Mutations at the interface of an antibody Fv and a bacterial zinc-finger protein

The target was a bacterial transcription factor zinc-finger domain-containing protein, or possibly one domain of it. Its site spanned helices, strands and loops, and mixed acidic side chains with aromatic ones.

Target sequence: MAPQRYQCPVCGYPDLPEPPYTAESGASYDICPSCGFEFGYDDEARGVTFEEWRAKWVAGGMKWSSRGLSAPPGWDPAAQLRTLGVQ

Starting Fv: VH: QVQLVQSGAEVKKPGASVKVSCKASGYTFTSSAIHWVRQAPGQGLEWMGYIIPNINITKYAQNFQDRVTMTRDTSISTAYMELSRLRSDDTAVYYCARYYTVVDTEELGTYWGQGTTVTVSS VL: DIVMSQSPSSLSASVGDRVTITCKSSQSLLFPKHGINALAWYQQKPGKSPKLLIYWASSLQSGVPDRFSGSGSGTDFTLTISSLQPEDFATYYCQQLKKGFTFGQGTKLEIK

The two are predicted to dock like this:
């Protein structure tokens, strides 16, 4: 069975290993490797919206956030972001 | 600018339910949690739970788990808190609140609704 | 749920006094990855909603006078008012922001 992957609701990164939120456990506390948003910390504890984080990430040049995981070959953050259907 | 405006005061009998609304304006009603907090007369603040509106995820304080339901209608930017099987010690002011961080400074801030008085009496 | 224990429950003091209020949590409030203690302090006056004073244990909210300060880490936290003013007579709450958002019982600060 192929592992299921999940999309980041902030930046559109398609390959999160865990869903960002579930009804059973709430936030994952994972960090999106693309935009750096930490589910359960930045939203819950800090009260940052997805839109606010996205705007900062876009204004900062849509840089790959993770230092431990390399960006996929041919990574295109603008194309990734368009998959969310937001601007 | 940012406002949380709550529904008006309610008087209820024991055993009934109450549903308090909290309408948000001046920001995007999305991933930021809306918290519910109550305060009985002469008592301290008691956190009840939160809802994250755009993904409809809730977390309830243990003491309210079996009686509280938090919902939202994103089309009108409104969160709701419903408390069932009311008893006299549920008499309180009920607040909604939002926590936020200023993007540039990392400063934490809060917005609070004006409060809704719920009186439970026989 | 994380239990917050606040002391004292009430305090009488005079204008100009230095006041301390303590708050203890049943679990550590540290986010280790960020080095942040998820604790806030609030002031509440009768008939008003709470006003945030201190966030992340020690950071002063904009517009709050610098006679207010916060300290502590892990499970033990202190709010200090260095020289009381007439407008500081209120009830003070700590709140944890790590797992849920539970409050301390409150400390009522009254004029002597």
């Amino acid at each position: 069975m192929a592992p299921q992957r999940y999309q980041c609701p902030v930046c559109g990164y398609p390959d999160l290993p865990e869903p960002p939120y579930t009804a059973e456990s709430g936030a994952s506390y994972d960090i999106c490797p693309s935009c750096g948003f930490e589910f359960g910390y930045d939203d819950e504890a800090r009260g940052v919206t997805f839109e606010e984080w996205r705007a900062k990430w876009v204004a900062g040049g849509m840089k790959w956030s993770s230092r431990g995981l390399s960006a996929p070959p041919g990574w295109d953050p603008a194309a990734q972001l368009r998959t969310l259907g937001v601007q | 600018q940012v406002q949380l405006v709550q529904s008006g005061a309610e008087v209820k009998k024991p055993g009934a339910s109450v549903k308090v609304s909290c309408k948000a304006s001046g920001y995007t009603f999305t991933s930021s949690a809306i918290h519910w907090v109550r305060q009985a007369p002469g008592q301290g603040l008691e956190w009840m739970g939160y809802i994250i509106p755009n993904i409809n995820i809730t977390k309830y304080a243990q003491n309210f788990q079996d009686r509280v339901t938090m919902t939202r209608d994103t089309s009108i930017s409104t969160a709701y808190m419903e408390l069932s099987r009311l008893r006299s010690d549920d008499t309180a002011v009920y607040y909604c609140a939002r926590y936020y961080t200023v993007v540039d400074t990392e400063e934490l801030g809060t917005y609070w609704g004006q409060g809704t008085t719920v009186t439970v009496s026989s | 749920d994380i239990v917050m224990s606040q002391s004292p429950s009430s305090l009488s003091a005079s204008v100009g006094d230095r006041v301390t209020i303590t708050c203890k949590s049943s679990q550590s409030l540290l986010f280790p990855k960020h080095g942040i203690n998820a604790l806030a302090w609030y002031q509440q006056k009768p008939g008003k909603s709470p006003k945030l004073l201190i966030y992340w244990a020690s950071s002063l909210q904009s517009g709050v006078p610098d006679r207010f300060s916060g300290s502590g880490s892990g499970t033990d936290f202190t709010l200090t008012i260095s020289s009381l003013q007439p407008e500081d007579f209120a009830t003070y709450y700590c709140q944890q922001l790590k797992k849920g958002f539970t409050f301390g019982q409150g400390t009522k600060l009254e004029i002597k």

Binder residues are prefixed H: (heavy) or L: (light) and numbered sequentially along each chain; target residues have no prefix. All structures were computed, and changes in binding reflect a model's assessment of each interface rather than measurement.

Initially, the heavy chain met Tyr21, Thr22, Glu44, Arg46, Val48 and Phe50, while the light chain covered Ile31, Glu38, Tyr41 and Glu44 to Arg46. Each variant was made from, and compared with, the best so far, termed the working design.

1. The predicted outcome of serine in place of L:Trp56 and aspartate in place of L:Phe101 was a loss of binding. The tryptophan had rested on Ala45 and Arg46, and the phenylalanine on Glu44. No reliable pose emerged; removing both rings and bringing an acid near Glu44 were plausible causes.

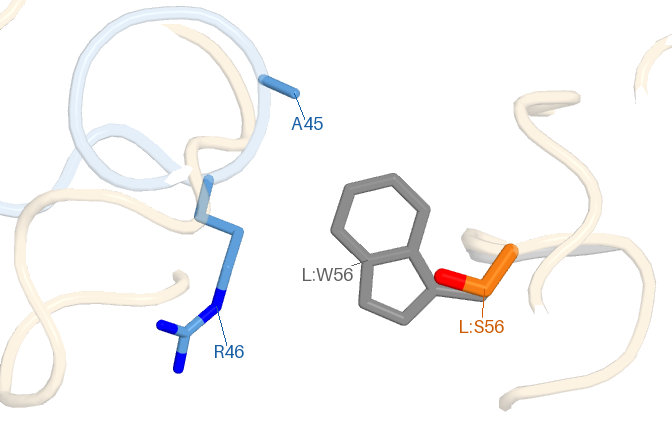
Serine in place of L:Trp56, overlaid on the earlier pose beside Ala45 and Arg46 (old side chain gray, new orange, target blue). The close-ups each come from a single predicted structure, whose polar contacts are dashed; the text follows the consensus of the predictions, so the two can differ.

2. With aspartate in place of H:Ser31, methionine in place of H:Asn54 and lysine in place of L:Gln61, the complex was predicted to be looser. The serine had hydrogen-bonded to the Phe50 backbone, whereas the asparagine only grazed Phe50 and the glutamine made no consistent contact. The new arrangement was uncertain.

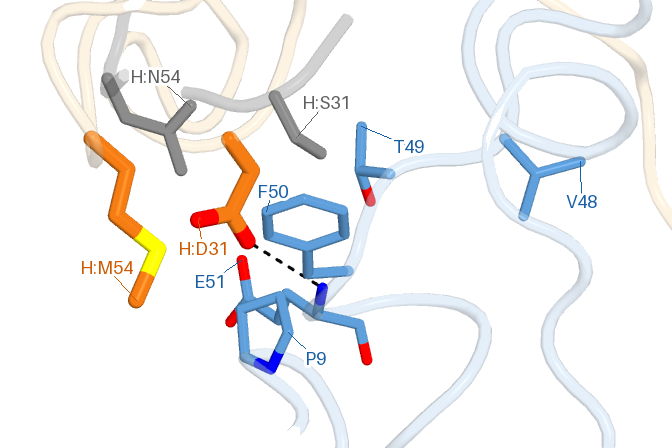
Aspartate at H:31 and methionine at H:54, with Pro9 and Val48 to Glu51.

3. The variant with lysine in place of H:Glu106, isoleucine in place of L:Trp56 and histidine in place of L:Phe101 was expected to associate less readily. It could not be placed confidently. Positive charge near Arg46, or altered packing along Glu44 to Arg46, might have contributed.

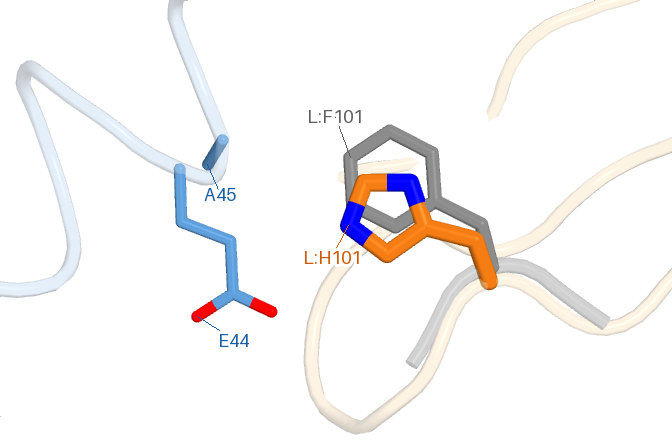
Histidine at L:101, overlaid on the earlier pose beside Glu44 and Ala45.

4. With glutamate alone in place of H:Ser31, predicted affinity declined. The mutation removed the small hydroxyl-bearing side chain that had bonded to the Phe50 backbone. Although the new contacts were undefined, a longer, acidic residue probably fitted poorly near Glu51 and Glu52.

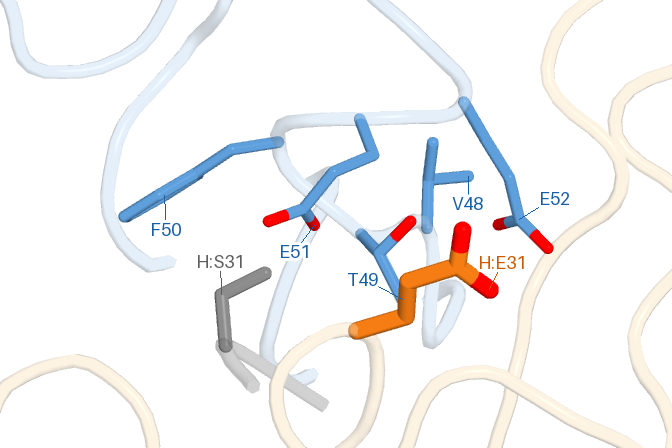
Glutamate at H:31, overlaid on the earlier pose beside Val48 to Glu52.

5. For modelled binding, alanine in place of H:Thr101 was harmful. Threonine had lain against Arg46 and Val48 and bonded to the Arg46 backbone through both its main chain and its hydroxyl. Alanine gave no dependable pose, presumably because it supplied neither the hydroxyl nor equivalent packing.

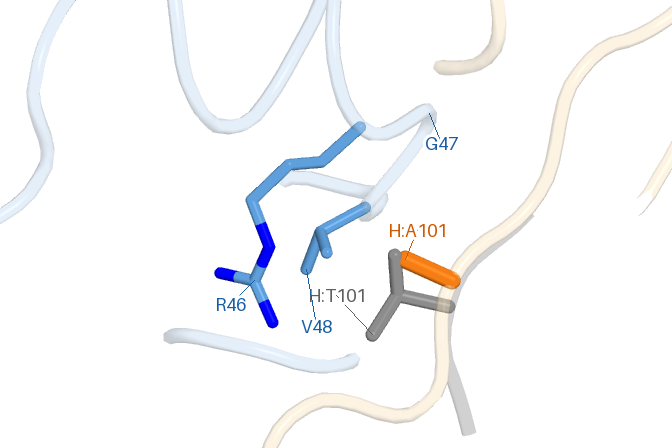
Alanine at H:101, with Arg46, Gly47 and Val48.

6. The binder with leucine in place of H:Val103 and aspartate in place of H:Glu106 was expected to bind more avidly. Valine had made no stable contact, but the longer leucine reached Val48, Glu52, Trp53 and Lys56, and its backbone hydrogen-bonded to Lys56. Aspartate formed a salt bridge with Arg46, which glutamate had merely brushed. Either could have helped, and both entered the working design.

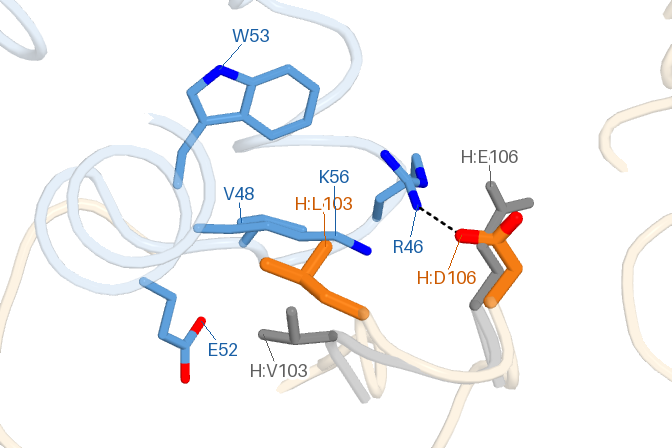
Leucine at H:103 and aspartate at H:106, with Arg46, Val48, Glu52, Trp53 and Lys56.

7. The computed outcome of phenylalanine in place of H:Ser31, threonine in place of H:Tyr100 and valine in place of H:Leu103 was a large loss of binding. Tyrosine had only skimmed Arg46 and Gly47. The pose was unresolved, but the variant probably surrendered both leucine's packing and serine's hydrogen bond.

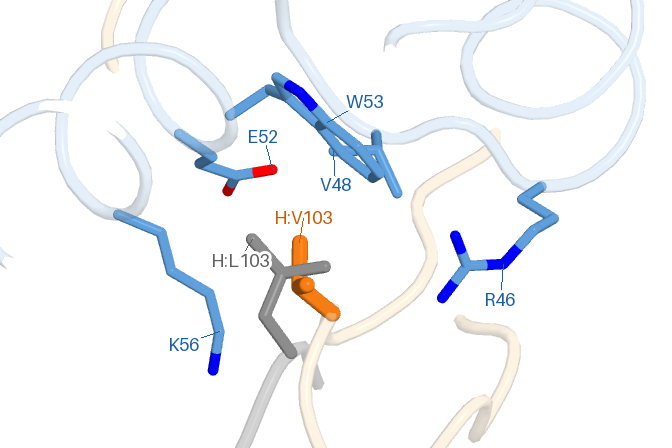
Valine at H:103, with Arg46, Val48, Glu52, Trp53 and Lys56.

8. With histidine in place of H:Ser32, arginine in place of H:Lys59 and glutamine in place of H:Thr101, the predicted complex was far looser. Serine had lightly touched Gly47 and Thr49, and lysine Glu44. Three larger side chains may have crowded the interface and disrupted bonding to Arg46, though no trustworthy structure confirmed this.

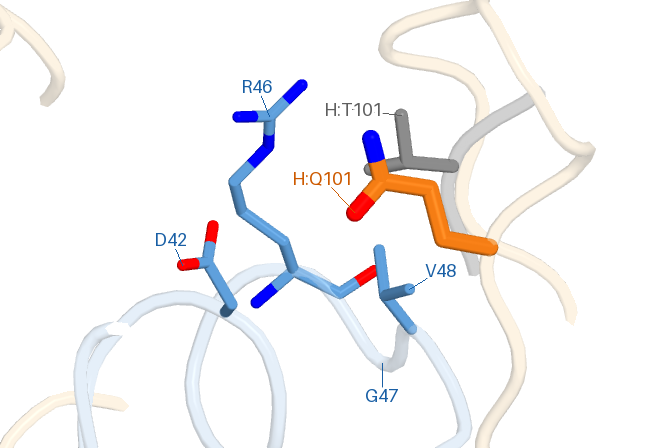
Glutamine at H:101, with Asp42 and Arg46 to Val48.

9. The variant with serine in place of H:Thr101 was predicted to associate less readily. Its placement was uncertain. Since serine retains a hydroxyl, threonine's methyl group apparently mattered too, perhaps by packing against the target or orienting that hydroxyl.

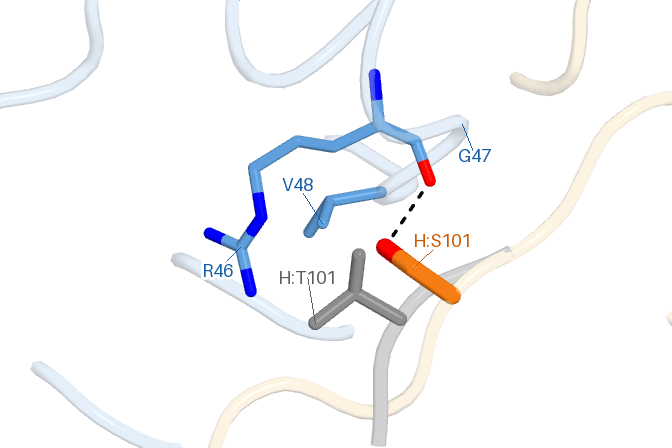
Serine at H:101, with Arg46, Gly47 and Val48.

10. With leucine in place of H:Arg98, histidine in place of H:Tyr100 and isoleucine in place of H:Thr101, computed affinity fell. Arginine and threonine had hydrogen-bonded to the backbones of Gly47 and Arg46, respectively. No clear pose resulted, possibly because their nonpolar replacements could not reproduce those side-chain bonds.

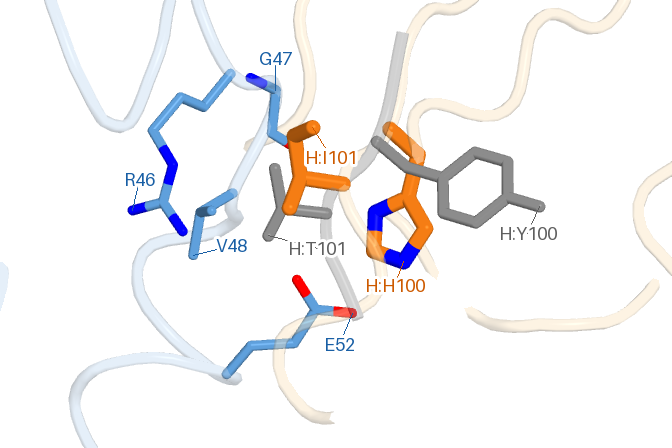
Isoleucine at H:101 and histidine at H:100, with Arg46 to Val48 and Glu52.

11. Together, aspartate in place of H:Ser31, lysine in place of H:Ser32 and leucine in place of L:Phe101 were detrimental to predicted binding. They put at risk the hydrogen bond to Phe50 and the ring contact with Glu44, but the new geometry was unreliable and their effects could not be separated.

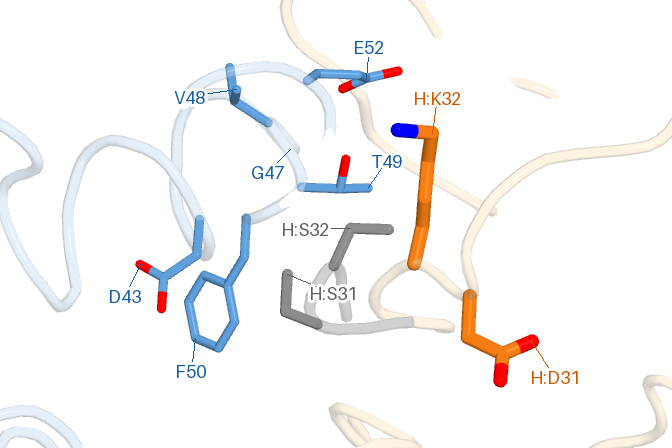
Aspartate at H:31 and lysine at H:32, overlaid on the earlier pose beside Asp43, Gly47 to Phe50 and Glu52.

12. The binder with histidine alone in place of L:Phe101 was expected to bind more avidly. Histidine kept a ring against Glu44 and added a hydrogen bond to its backbone. Elsewhere, packing was gained at Tyr21, Ile31 and Phe50, while H:Tyr50, H:Arg98 and H:Leu103 lost hydrogen bonds. The mutation was retained. Its companions in variant 3 therefore seemed the likelier cause of that loss, although the background had differed.

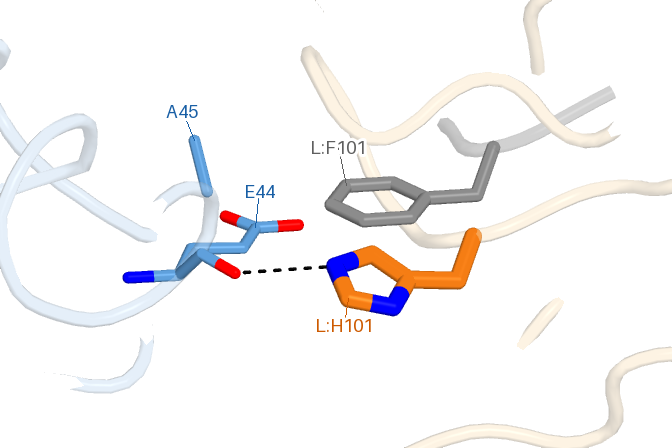
Histidine at L:101, with Glu44 and Ala45.

13. The predicted outcome of asparagine in place of H:Thr30 and leucine in place of H:Asn54 was no real change in binding. H:30 lost a hydrogen bond to Glu51, while H:54 settled more fully against Phe50. These effects may have cancelled, and neither mutation was kept.

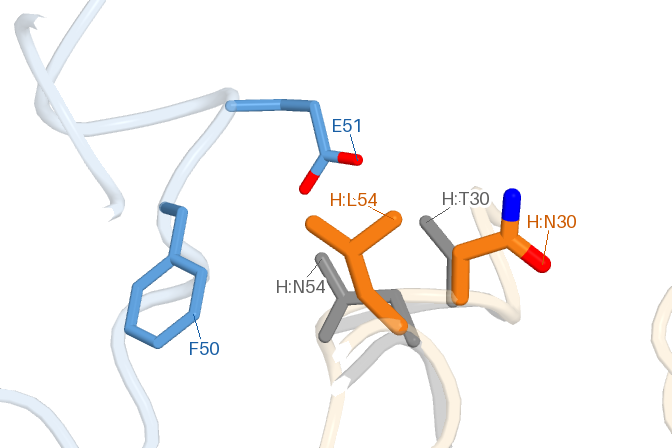
Leucine at H:54 and asparagine at H:30, with Phe50 and Glu51.

14. With methionine in place of H:Ala33, phenylalanine in place of H:Ile52 and glutamate in place of H:Asn54, the modelled complex was tighter. Methionine reached Asp43 and Glu44, where alanine had lacked steady contact; phenylalanine kept Tyr21 and added Phe50; glutamate also lay against Phe50. The added packing seemingly outweighed glutamate's proximity to the like-charged Glu51 and the loss of hydrogen bonds from H:Thr30 and H:Ser31. H:Tyr50 also regained its bond to Glu44. All three mutations were carried forward.

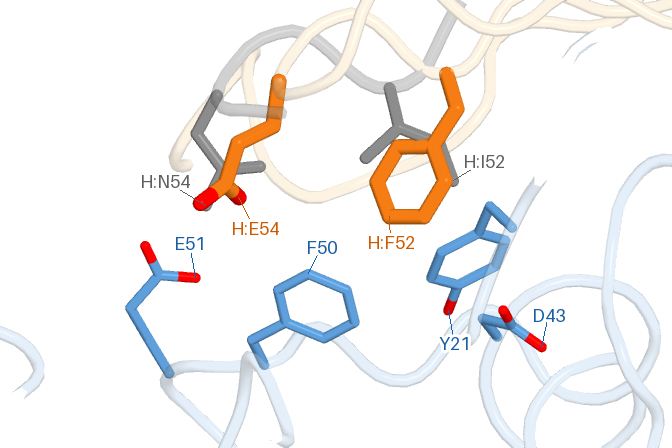
Phenylalanine at H:52 and glutamate at H:54, with Tyr21, Asp43, Phe50 and Glu51.

15. The variant with phenylalanine in place of H:Tyr100, arginine in place of L:Lys33 and asparagine in place of L:Gly100 was predicted to associate more readily. Arginine preserved lysine's contact with Ile31 and added a salt bridge to Glu38 and a hydrogen bond to the Tyr29 backbone, consistent with its broader charged group. Contacts at the other two positions were unchanged, while H:Arg98 gained a salt bridge to Glu52. No mutation was tested alone, and all were kept.

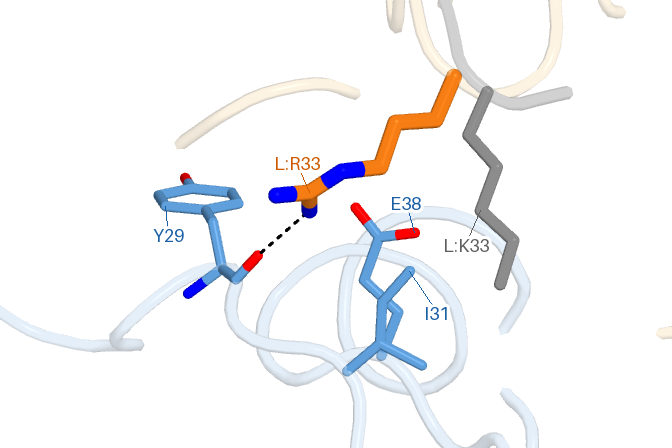
Arginine at L:33, with Tyr29, Ile31 and Glu38.

Variant 15 was the best design overall, with a confidently modelled interface and far better predicted binding than the starting Fv.

Final Fv: VH: QVQLVQSGAEVKKPGASVKVSCKASGYTFTSSMIHWVRQAPGQGLEWMGYIFPEINITKYAQNFQDRVTMTRDTSISTAYMELSRLRSDDTAVYYCARYFTVLDTDELGTYWGQGTTVTVSS VL: DIVMSQSPSSLSASVGDRVTITCKSSQSLLFPRHGINALAWYQQKPGKSPKLLIYWASSLQSGVPDRFSGSGSGTDFTLTISSLQPEDFATYYCQQLKKNHTFGQGTKLEIK

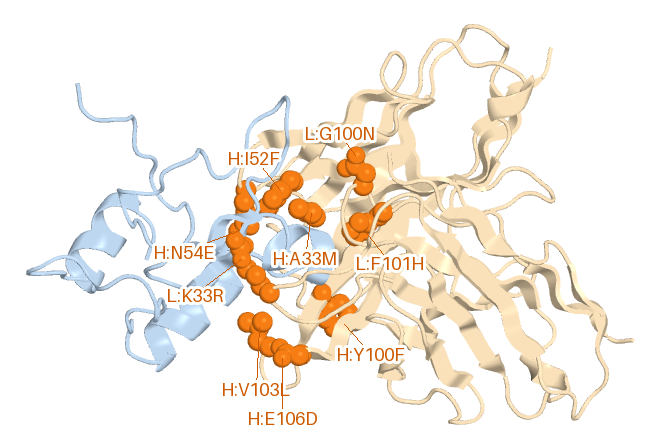
The final complex, with the target pale blue, the binder pale orange and the mutated side chains as orange spheres.

The predictions favored a binder that enclosed Glu44 to Arg46. Around Arg46, this meant threonine at H:101 for backbone bonding, aspartate at H:106 for charge pairing, and packing from H:Leu108 and L:Trp56. Around Glu44, it meant hydrogen-bonding rings at H:Tyr50 and L:His101. Larger hydrophobic residues at H:33, H:52 and H:103 extended the interface over Asp43, Phe50 and Val48, and arginine at L:33 complemented Glu38, although each was favored only in combination.

The predictions argued most clearly against replacing H:Thr101, even with serine, and against acidic or bulky residues at H:31. Removing the L:Trp56 ring or placing lysine near Arg46 also appeared unfavorable, though only on the evidence of combined mutations.